# Mutations in a nanobody designed against VirB11

The target was the type IV secretion system protein VirB11 from Hyphomicrobiales.

Target sequence: MSQLHSQARLIRKLQEALGHTICAALDDPAVVEIICNPDGRLFIERLGHGVAPAGTMSALSAEIIIGSVAHALRSEADRDQPIISGELPIGGHRFEGLLPPVVVAPAFTVRRRASLLIAAEK

Starting nanobody, numbered sequentially like the target: QVQLVESGGGSVQPGESLRLSCQASGRISDIDFMAWYRQAPGKQRELVARISVFGIRTYGDSAWGRFTISRDNTRNTVYLQMTSLNVEDTAVYYCNGIRILDFGTDDVEQYWGRGTQVTVSS

This is the structural model for those sequences.
Amino acid sequence: MSQLHSQARLIRKLQEALGHTICAALDDPAVVEIICNPDGRLFIERLGHGVAPAGTMSALSAEIIIGSVAHALRSEADRDQPIISGELPIGGHRFEGLLPPVVVAPAFTVRRRASLLIAAEK
Amino acid sequence: QVQLVESGGGSVQPGESLRLSCQASGRISDIDFMAWYRQAPGKQRELVARISVFGIRTYGDSAWGRFTISRDNTRNTVYLQMTSLNVEDTAVYYCNGIRILDFGTDDVEQYWGRGTQVTVSS
């Protein structure tokens, strides 16, 4: 299977697992960070508005997200290397993923890459 | 609708090794998680090892360091390599697969094999 077809399938799986709320947030220039806690609660931090709840995510979905990022980075993620750090393959955003046993369930953060539009606002 | 068939079980002495195989009737690249569970008499079924479609491996505490899960997408087969077996490893070993149908609602399709017996005795 070609590397191009495999990458496209990975990105589609990642987008499905992230869901509409997170994907829309990554396109929102006011968004600073997206957080998924081990209990499955989602939070979005917006510039000037702090951190607000943004719904929930299952542990299975969070693991798929972390796994797809680890795969794109060609990194091993398991009990021996339960911390994944790098860039989300969508948009180049900073990604930090955590897996058991360092957390009780999968957790991650995405720090949105800043855009010039935010810098232009007072 | 996916059928899973385990093989490779049998009787061995303590300290010996055994390799279990799980053949799937469909593409395991379309299944989000493949796993081995076991159930000893009088005990609850417990996770032994799990591997995601992206290759992330998770091991139960009893398997850590002794067992290795692996997958072969070309043969649609998942393996469990067991080493340093002891009498507490005696159980029926089940292959499991999970396909996530909806990431937002935890709606999954789950597949189980019939199991293969592993007996460790001197």

All structures and effects reported here were computed rather than measured, so real binding may differ.

## I56V

The I56V candidate ranked about level with the parent sequence and was not kept. In the nanobody's CDR2, Ile56 had rested against target Gly67, Ala77 and Leu99. The shorter valine retained Ala77 and met Glu63 in place of the other two, apparently an even exchange.

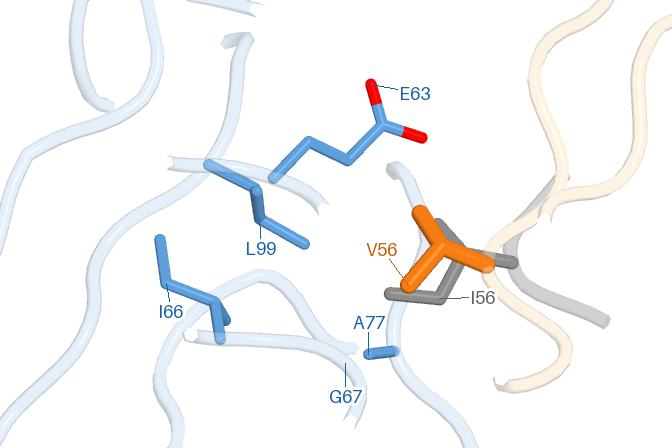
I56V beside target Glu63, Gly67, Ala77 and Leu99, with the old side chain in gray, the new one in orange and target residues in blue. In every panel, a dashed line is a polar contact in that particular model; some don't hold up in repeat predictions, and the text doesn't count them.

## F33W/F54Y

With F33W/F54Y, predicted affinity fell sharply. Phe33 in CDR1 had covered target Leu60, Glu63 and Ile64, while Phe54 in CDR2 had lain against Leu10, Lys13, Ile64, Gly67, Ser68 and His71. The candidate could not be placed reliably on the target. Enlarging both rings may have crowded this helical surface, but their effects could not be separated.

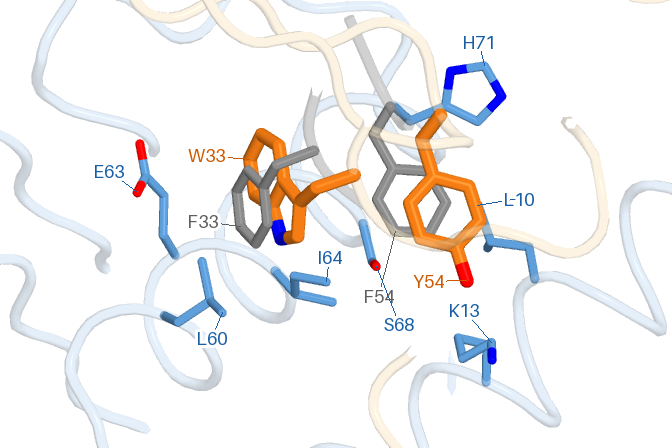
F33W/F54Y with target Leu10, Lys13, Leu60, Glu63, Ile64, Ser68 and His71.

## D32S

D32S was predicted to weaken binding. Asp32 in CDR1 had formed a salt bridge with target Lys13, whereas the short, neutral serine only grazed Lys13 and Ile64. A second salt bridge, from nanobody Arg50 to target Glu63, also disappeared. The loss of charge pairing probably accounted for the decline, and aspartate stayed.

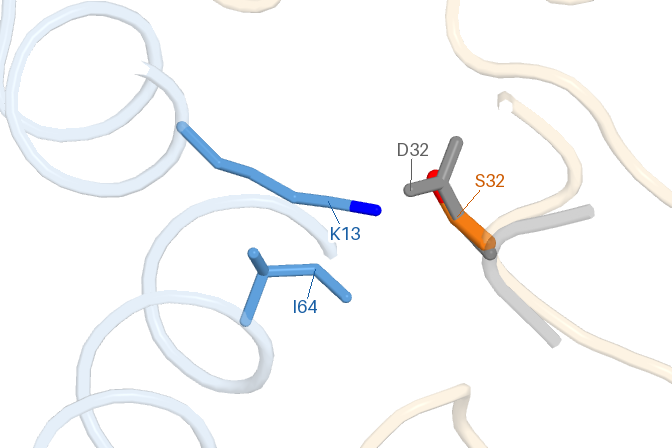
D32S with target Lys13 and Ile64.

## Y59H

Y59H left predicted affinity essentially unchanged and was not adopted. Tyr59 in CDR2 had only brushed target Arg79, and histidine made no lasting contact, so there was probably little to lose at this peripheral position.

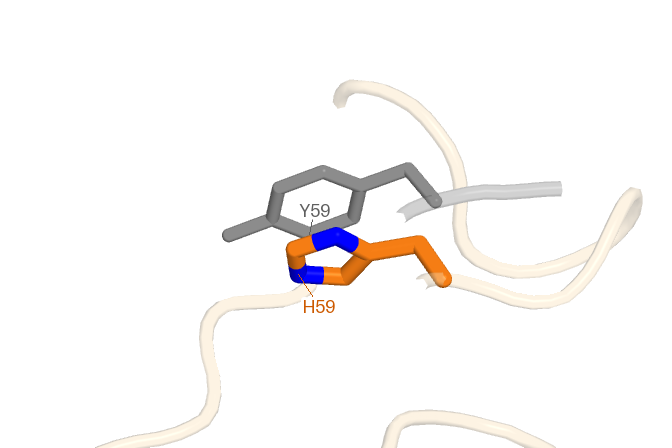
The Y59H site, with no target residue near enough to be drawn.

## V53M

The V53M candidate ranked higher and became the parent sequence. Val53 in CDR2 had scarcely reached target Ile64, but the longer, flexible methionine settled against both Ile64 and Lys13. The added packing seemed to outweigh the loss of the salt bridge between nanobody Arg50 and target Glu63.

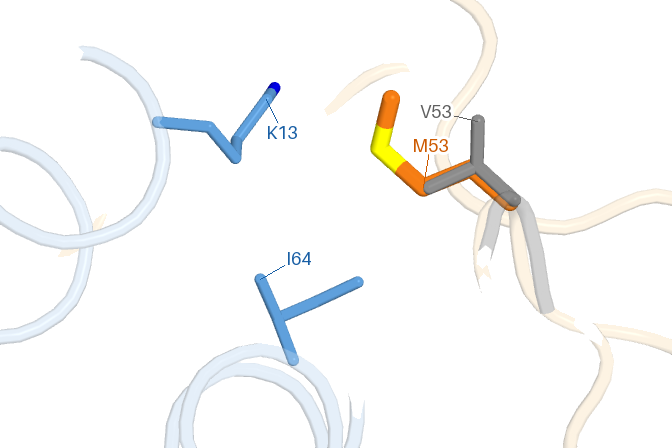
V53M with target Lys13 and Ile64.

## F33Y/F54Y

F33Y/F54Y was predicted to strengthen binding, and both mutations were carried forward. Tyr33 preserved the ring's packing on target Leu60, Glu63 and Ile64 and added hydrogen bonds to Glu63 and the Leu60 backbone. Tyr54 stayed against target Ile64, Gly67, Ser68 and His71 and formed a hydrogen bond to Ser68, but gave up Leu10 and Lys13. Both positions gained polar partners, so this candidate alone could not show which mattered.

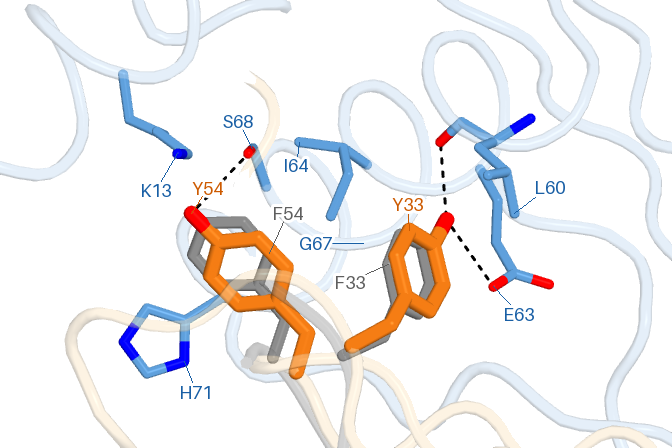
F33Y/F54Y with target Leu60, Glu63, Ile64, Gly67, Ser68 and His71.

## Y33F

Reverting one tyrosine with Y33F caused a large fall in predicted affinity. Phenylalanine covered the same target residues, Leu60, Glu63 and Ile64, but without a hydroxyl it lost both hydrogen bonds. A new contact between nanobody Ile56 and target Gly67 did not compensate. Tyr33 was retained, and its hydroxyl appeared to be the main source of the preceding gain.

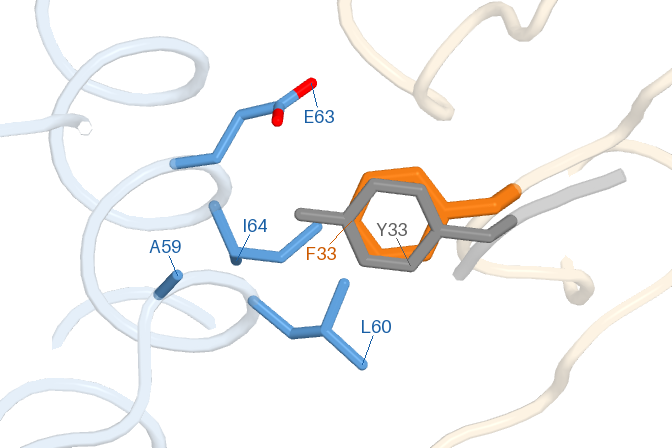
Y33F with target Ala59, Leu60, Glu63 and Ile64.

## Y33F/G104D

The Y33F/G104D candidate ranked lower than the parent sequence and was dropped. Phe33 again packed without the hydrogen bonds to target Leu60 and Glu63. In CDR3, where Gly104 had made no stable contact, aspartate lightly touched target Gly19 and His20. The decline was smaller than with Y33F alone, suggesting that Asp104 offset part of the cost.

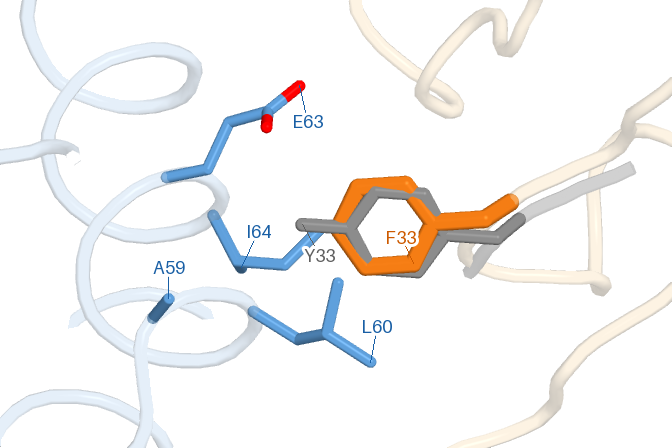
The Y33F mutation of this pair, with target Ala59, Leu60, Glu63 and Ile64.

## Y54S

Y54S was predicted to weaken binding greatly, so the parent sequence stood. Tyr54 had spanned target Ile64, Gly67, Ser68 and His71, whereas serine reached only Gly67, forming a hydrogen bond to its backbone. The nanobody shifted on the target, bringing its Met53 onto Leu10, its Ile56 onto Gly67 and its Phe103 into a backbone hydrogen bond with Ser61. These gains apparently could not replace the broad aromatic surface.

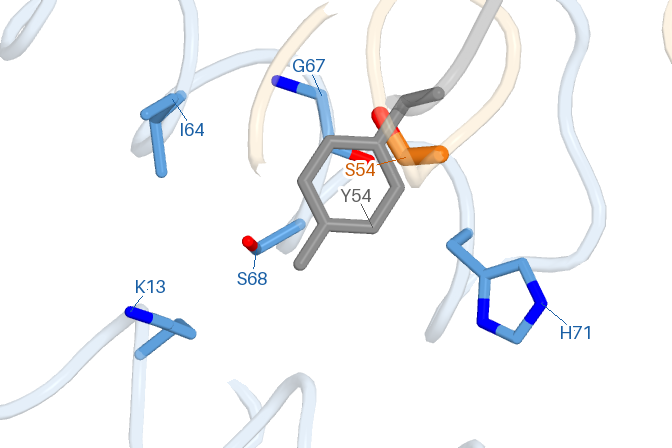
Y54S with target Ile64, Gly67, Ser68 and His71.

## Y54P

Predicted affinity also fell steeply with Y54P, which was discarded. Proline still touched target Ile64, Gly67 and Ser68 but lost His71 and the hydrogen bond to Ser68. Elsewhere, nanobody Tyr33 and Asp106 lost their hydrogen bonds to target Glu63 and Ser58, respectively. Nanobody Met53 traded target Ile64 for Leu10, and Ile56 gained Ile66 and Gly67. Proline's short reach and constrained backbone may have unsettled CDR2 and the contacts around it.

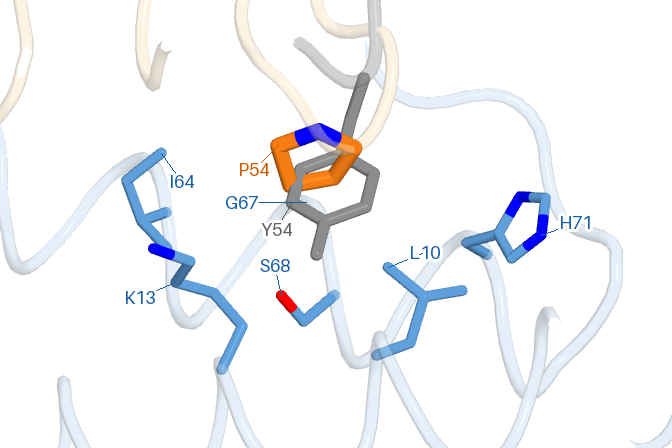
Y54P with target Ile64, Gly67, Ser68 and His71.

## Y54F/G104D/D107Y/V108E

With Y54F/G104D/D107Y/V108E, predicted affinity rose, and all four mutations entered the parent sequence. Phe54 gave up target Ile64 and the hydrogen bond to Ser68, but regained Leu10 while still covering Gly67, Ser68 and His71. Unlike glycine, Asp104 lay against target Gly19 and His20 and formed a hydrogen bond to the His20 backbone. CDR3 positions 107 and 108 had no persistent target contact before or after. The nonpolar contact with Leu10 and the new CDR3 anchor were plausible contributors, although no mutation was isolated.

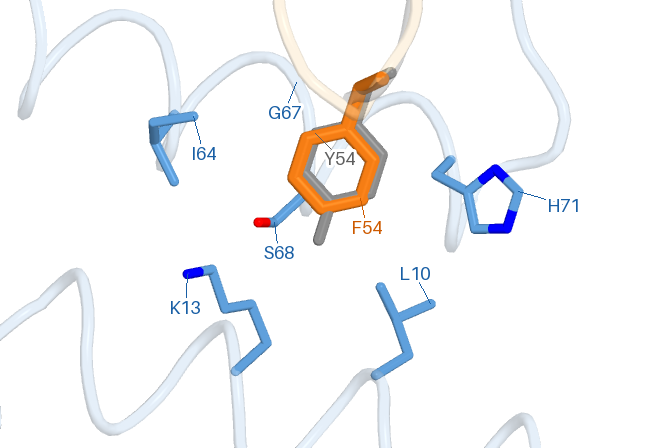
The Y54F mutation of this set, with target Leu10, Ile64, Gly67, Ser68 and His71.

## R50M/I56L/Y59F/D104A

The R50M/I56L/Y59F/D104A candidate ranked far lower and was set aside. In the parent sequence, CDR2 residue Arg50 had leaned on target Leu60, Ile56 had met Glu63, Ala77 and Leu99, and Asp104 had engaged Gly19 and His20. Tyr59 had lacked a regular partner. No dependable complex emerged, so the cause remained unresolved, though three contacting side chains had been replaced at once.

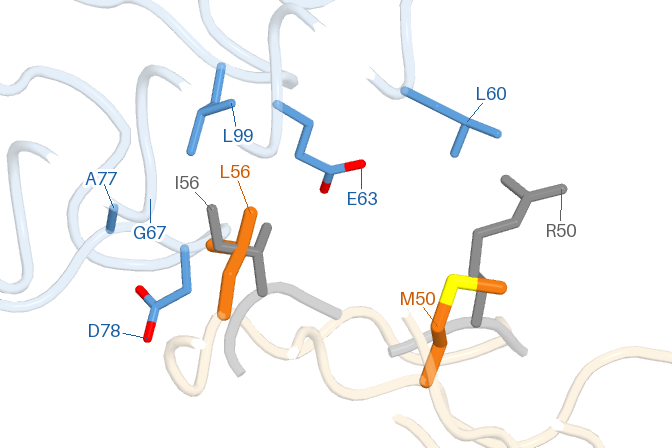
The R50M and I56L mutations of this set, with target Leu60, Glu63, Ala77 and Leu99.

## F54P

F54P produced a large drop in predicted affinity, and phenylalanine was kept. Proline retained target Gly67 and Ser68 and gained Ile64, but lost Leu10 and His71. Nanobody Tyr33 again lost its hydrogen bond to target Glu63, while Arg50 and Met53 came away from target Leu60 and Ile64, respectively. Nanobody Ile56 gained target Gly67, and nanobody Arg27 approached the like-charged target Arg9. As before, proline seemed to disturb the interface well beyond its own site.

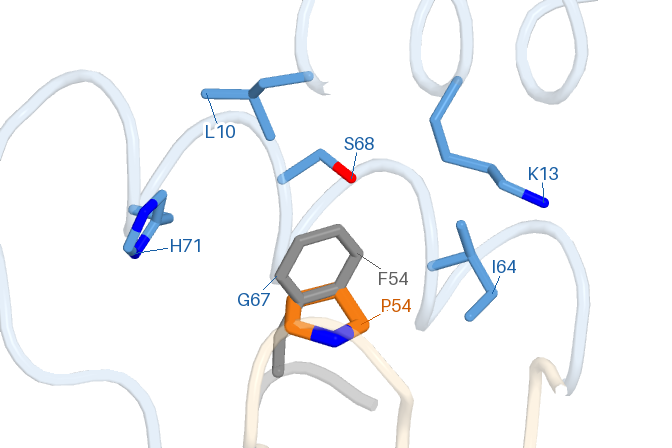
F54P with target Leu10, Ile64, Gly67, Ser68 and His71.

## M53F

M53F was predicted to weaken binding considerably and was not taken further. Met53 had fitted against target Lys13 and Ile64, but phenylalanine held no consistent contact. Nanobody Phe54 picked up target Lys13, while Arg50 lost target Leu60. The rigid ring probably could not enter the space that a flexible chain had filled.

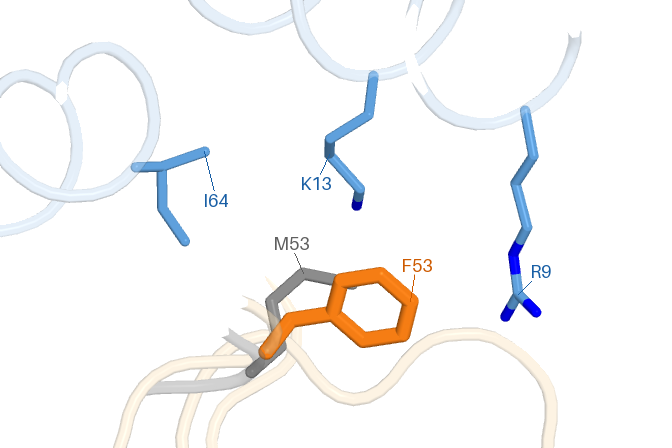
M53F with target Arg9, Lys13 and Ile64.

## F54M/I98F/D106G/E108W

For F54M/I98F/D106G/E108W, the rank was far below that of the parent sequence, which was retained. The mutations removed the Phe54 ring from target Leu10, Gly67, Ser68 and His71, along with the Asp106 side chain, which had formed hydrogen bonds to target Ser58 and Ser61. They also added bulk in CDR3 at Ile98, which had skimmed target Leu60, and at the noncontacting Glu108. The binding mode was too uncertain to trace the decline to any one change.

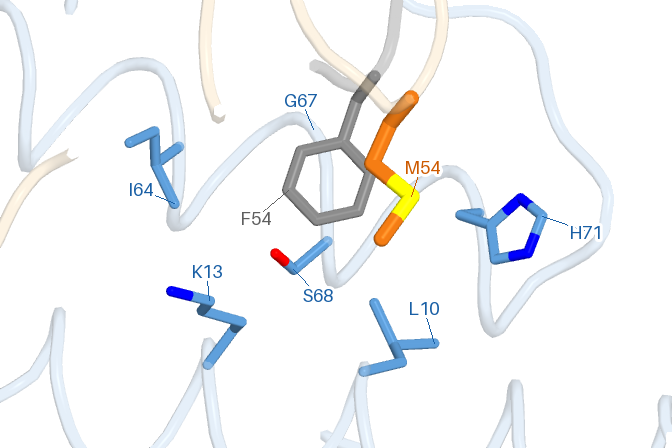
The F54M mutation of this set, with target Leu10, Gly67, Ser68 and His71.

## R50L/I100M

Predicted affinity fell markedly with R50L/I100M, and neither mutation was kept. Arg50 in CDR2 and Ile100 in CDR3 had both pressed against target Leu60. The candidate yielded no trustworthy placement, leaving the cause unclear. Both replacements were hydrophobic, suggesting that nonpolar character alone was insufficient around Leu60.

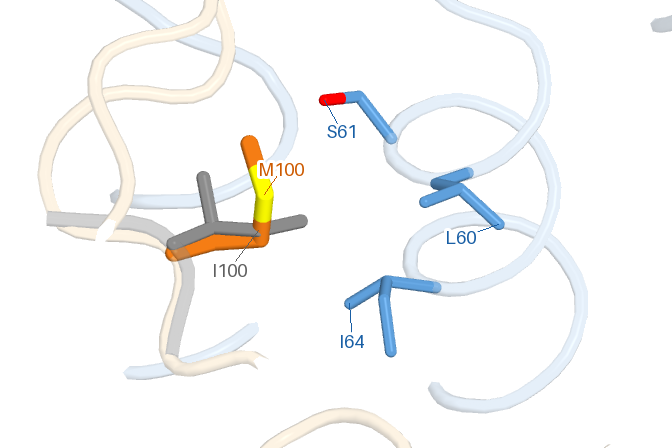
The I100M mutation, overlaid on the parent sequence's pose, with target Leu60, Ser61 and Ile64.

## F54M

On its own, F54M ranked lower and was not adopted. Methionine maintained the contacts with target Leu10, Gly67 and Ser68 but lost His71, and nanobody Arg50 lost target Leu60. A long nonpolar chain thus appeared to replace the ring only in part. The milder decline suggested that the other mutations in F54M/I98F/D106G/E108W had added to that candidate's fall.

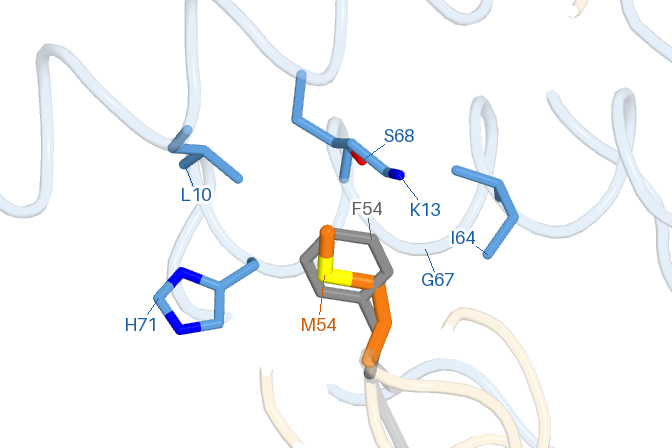
F54M with target Leu10, Gly67, Ser68 and His71.

## Final design and target preferences

The best design came from the Y54F/G104D/D107Y/V108E candidate. It differed from the starting nanobody by F33Y/V53M/G104D/D107Y/V108E and ranked far higher, with a confidently predicted interface.

Final sequence: QVQLVESGGGSVQPGESLRLSCQASGRISDIDYMAWYRQAPGKQRELVARISMFGIRTYGDSAWGRFTISRDNTRNTVYLQMTSLNVEDTAVYYCNGIRILDFDTDYEEQYWGRGTQVTVSS

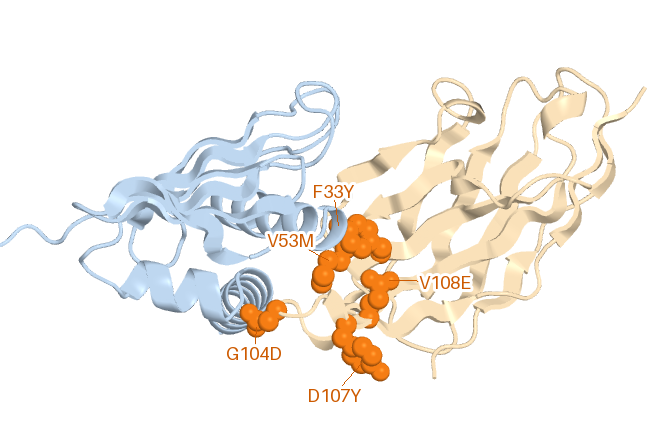
The final complex, with the target in pale blue, the nanobody in pale orange and side chains that differ from the start as orange spheres.

The predictions favored a binder that covered the target's helical surface around Lys13, Leu60 and Ile64 with nonpolar side chains supported by specific polar contacts. Nanobody position 33 called for tyrosine, whose hydroxyl could engage target Glu63 and the Leu60 backbone. Position 54 preferred an aromatic ring reaching target His71, position 53 a flexible methionine against Lys13 and Ile64, and position 32 an acidic partner for Lys13.

In CDR3, Phe103 lay across target Lys13, Glu16, Ala17, Ser61 and Ile64, but was never varied. Asp104 bonded to the target's His20 backbone and Asp106 to its Ser58 and Ser61, while Arg50 and Ile100 flanked target Leu60. These four nanobody residues were changed only in combination, so their individual importance was less certain.

Conservative mutations at nanobody positions 56 and 59 were tolerated singly. The predictions argued against removing the hydroxyl at 33 or the charge at 32, placing phenylalanine at 53, replacing the ring at 54 with serine, proline or methionine, and altering Arg50 and Ile100 together.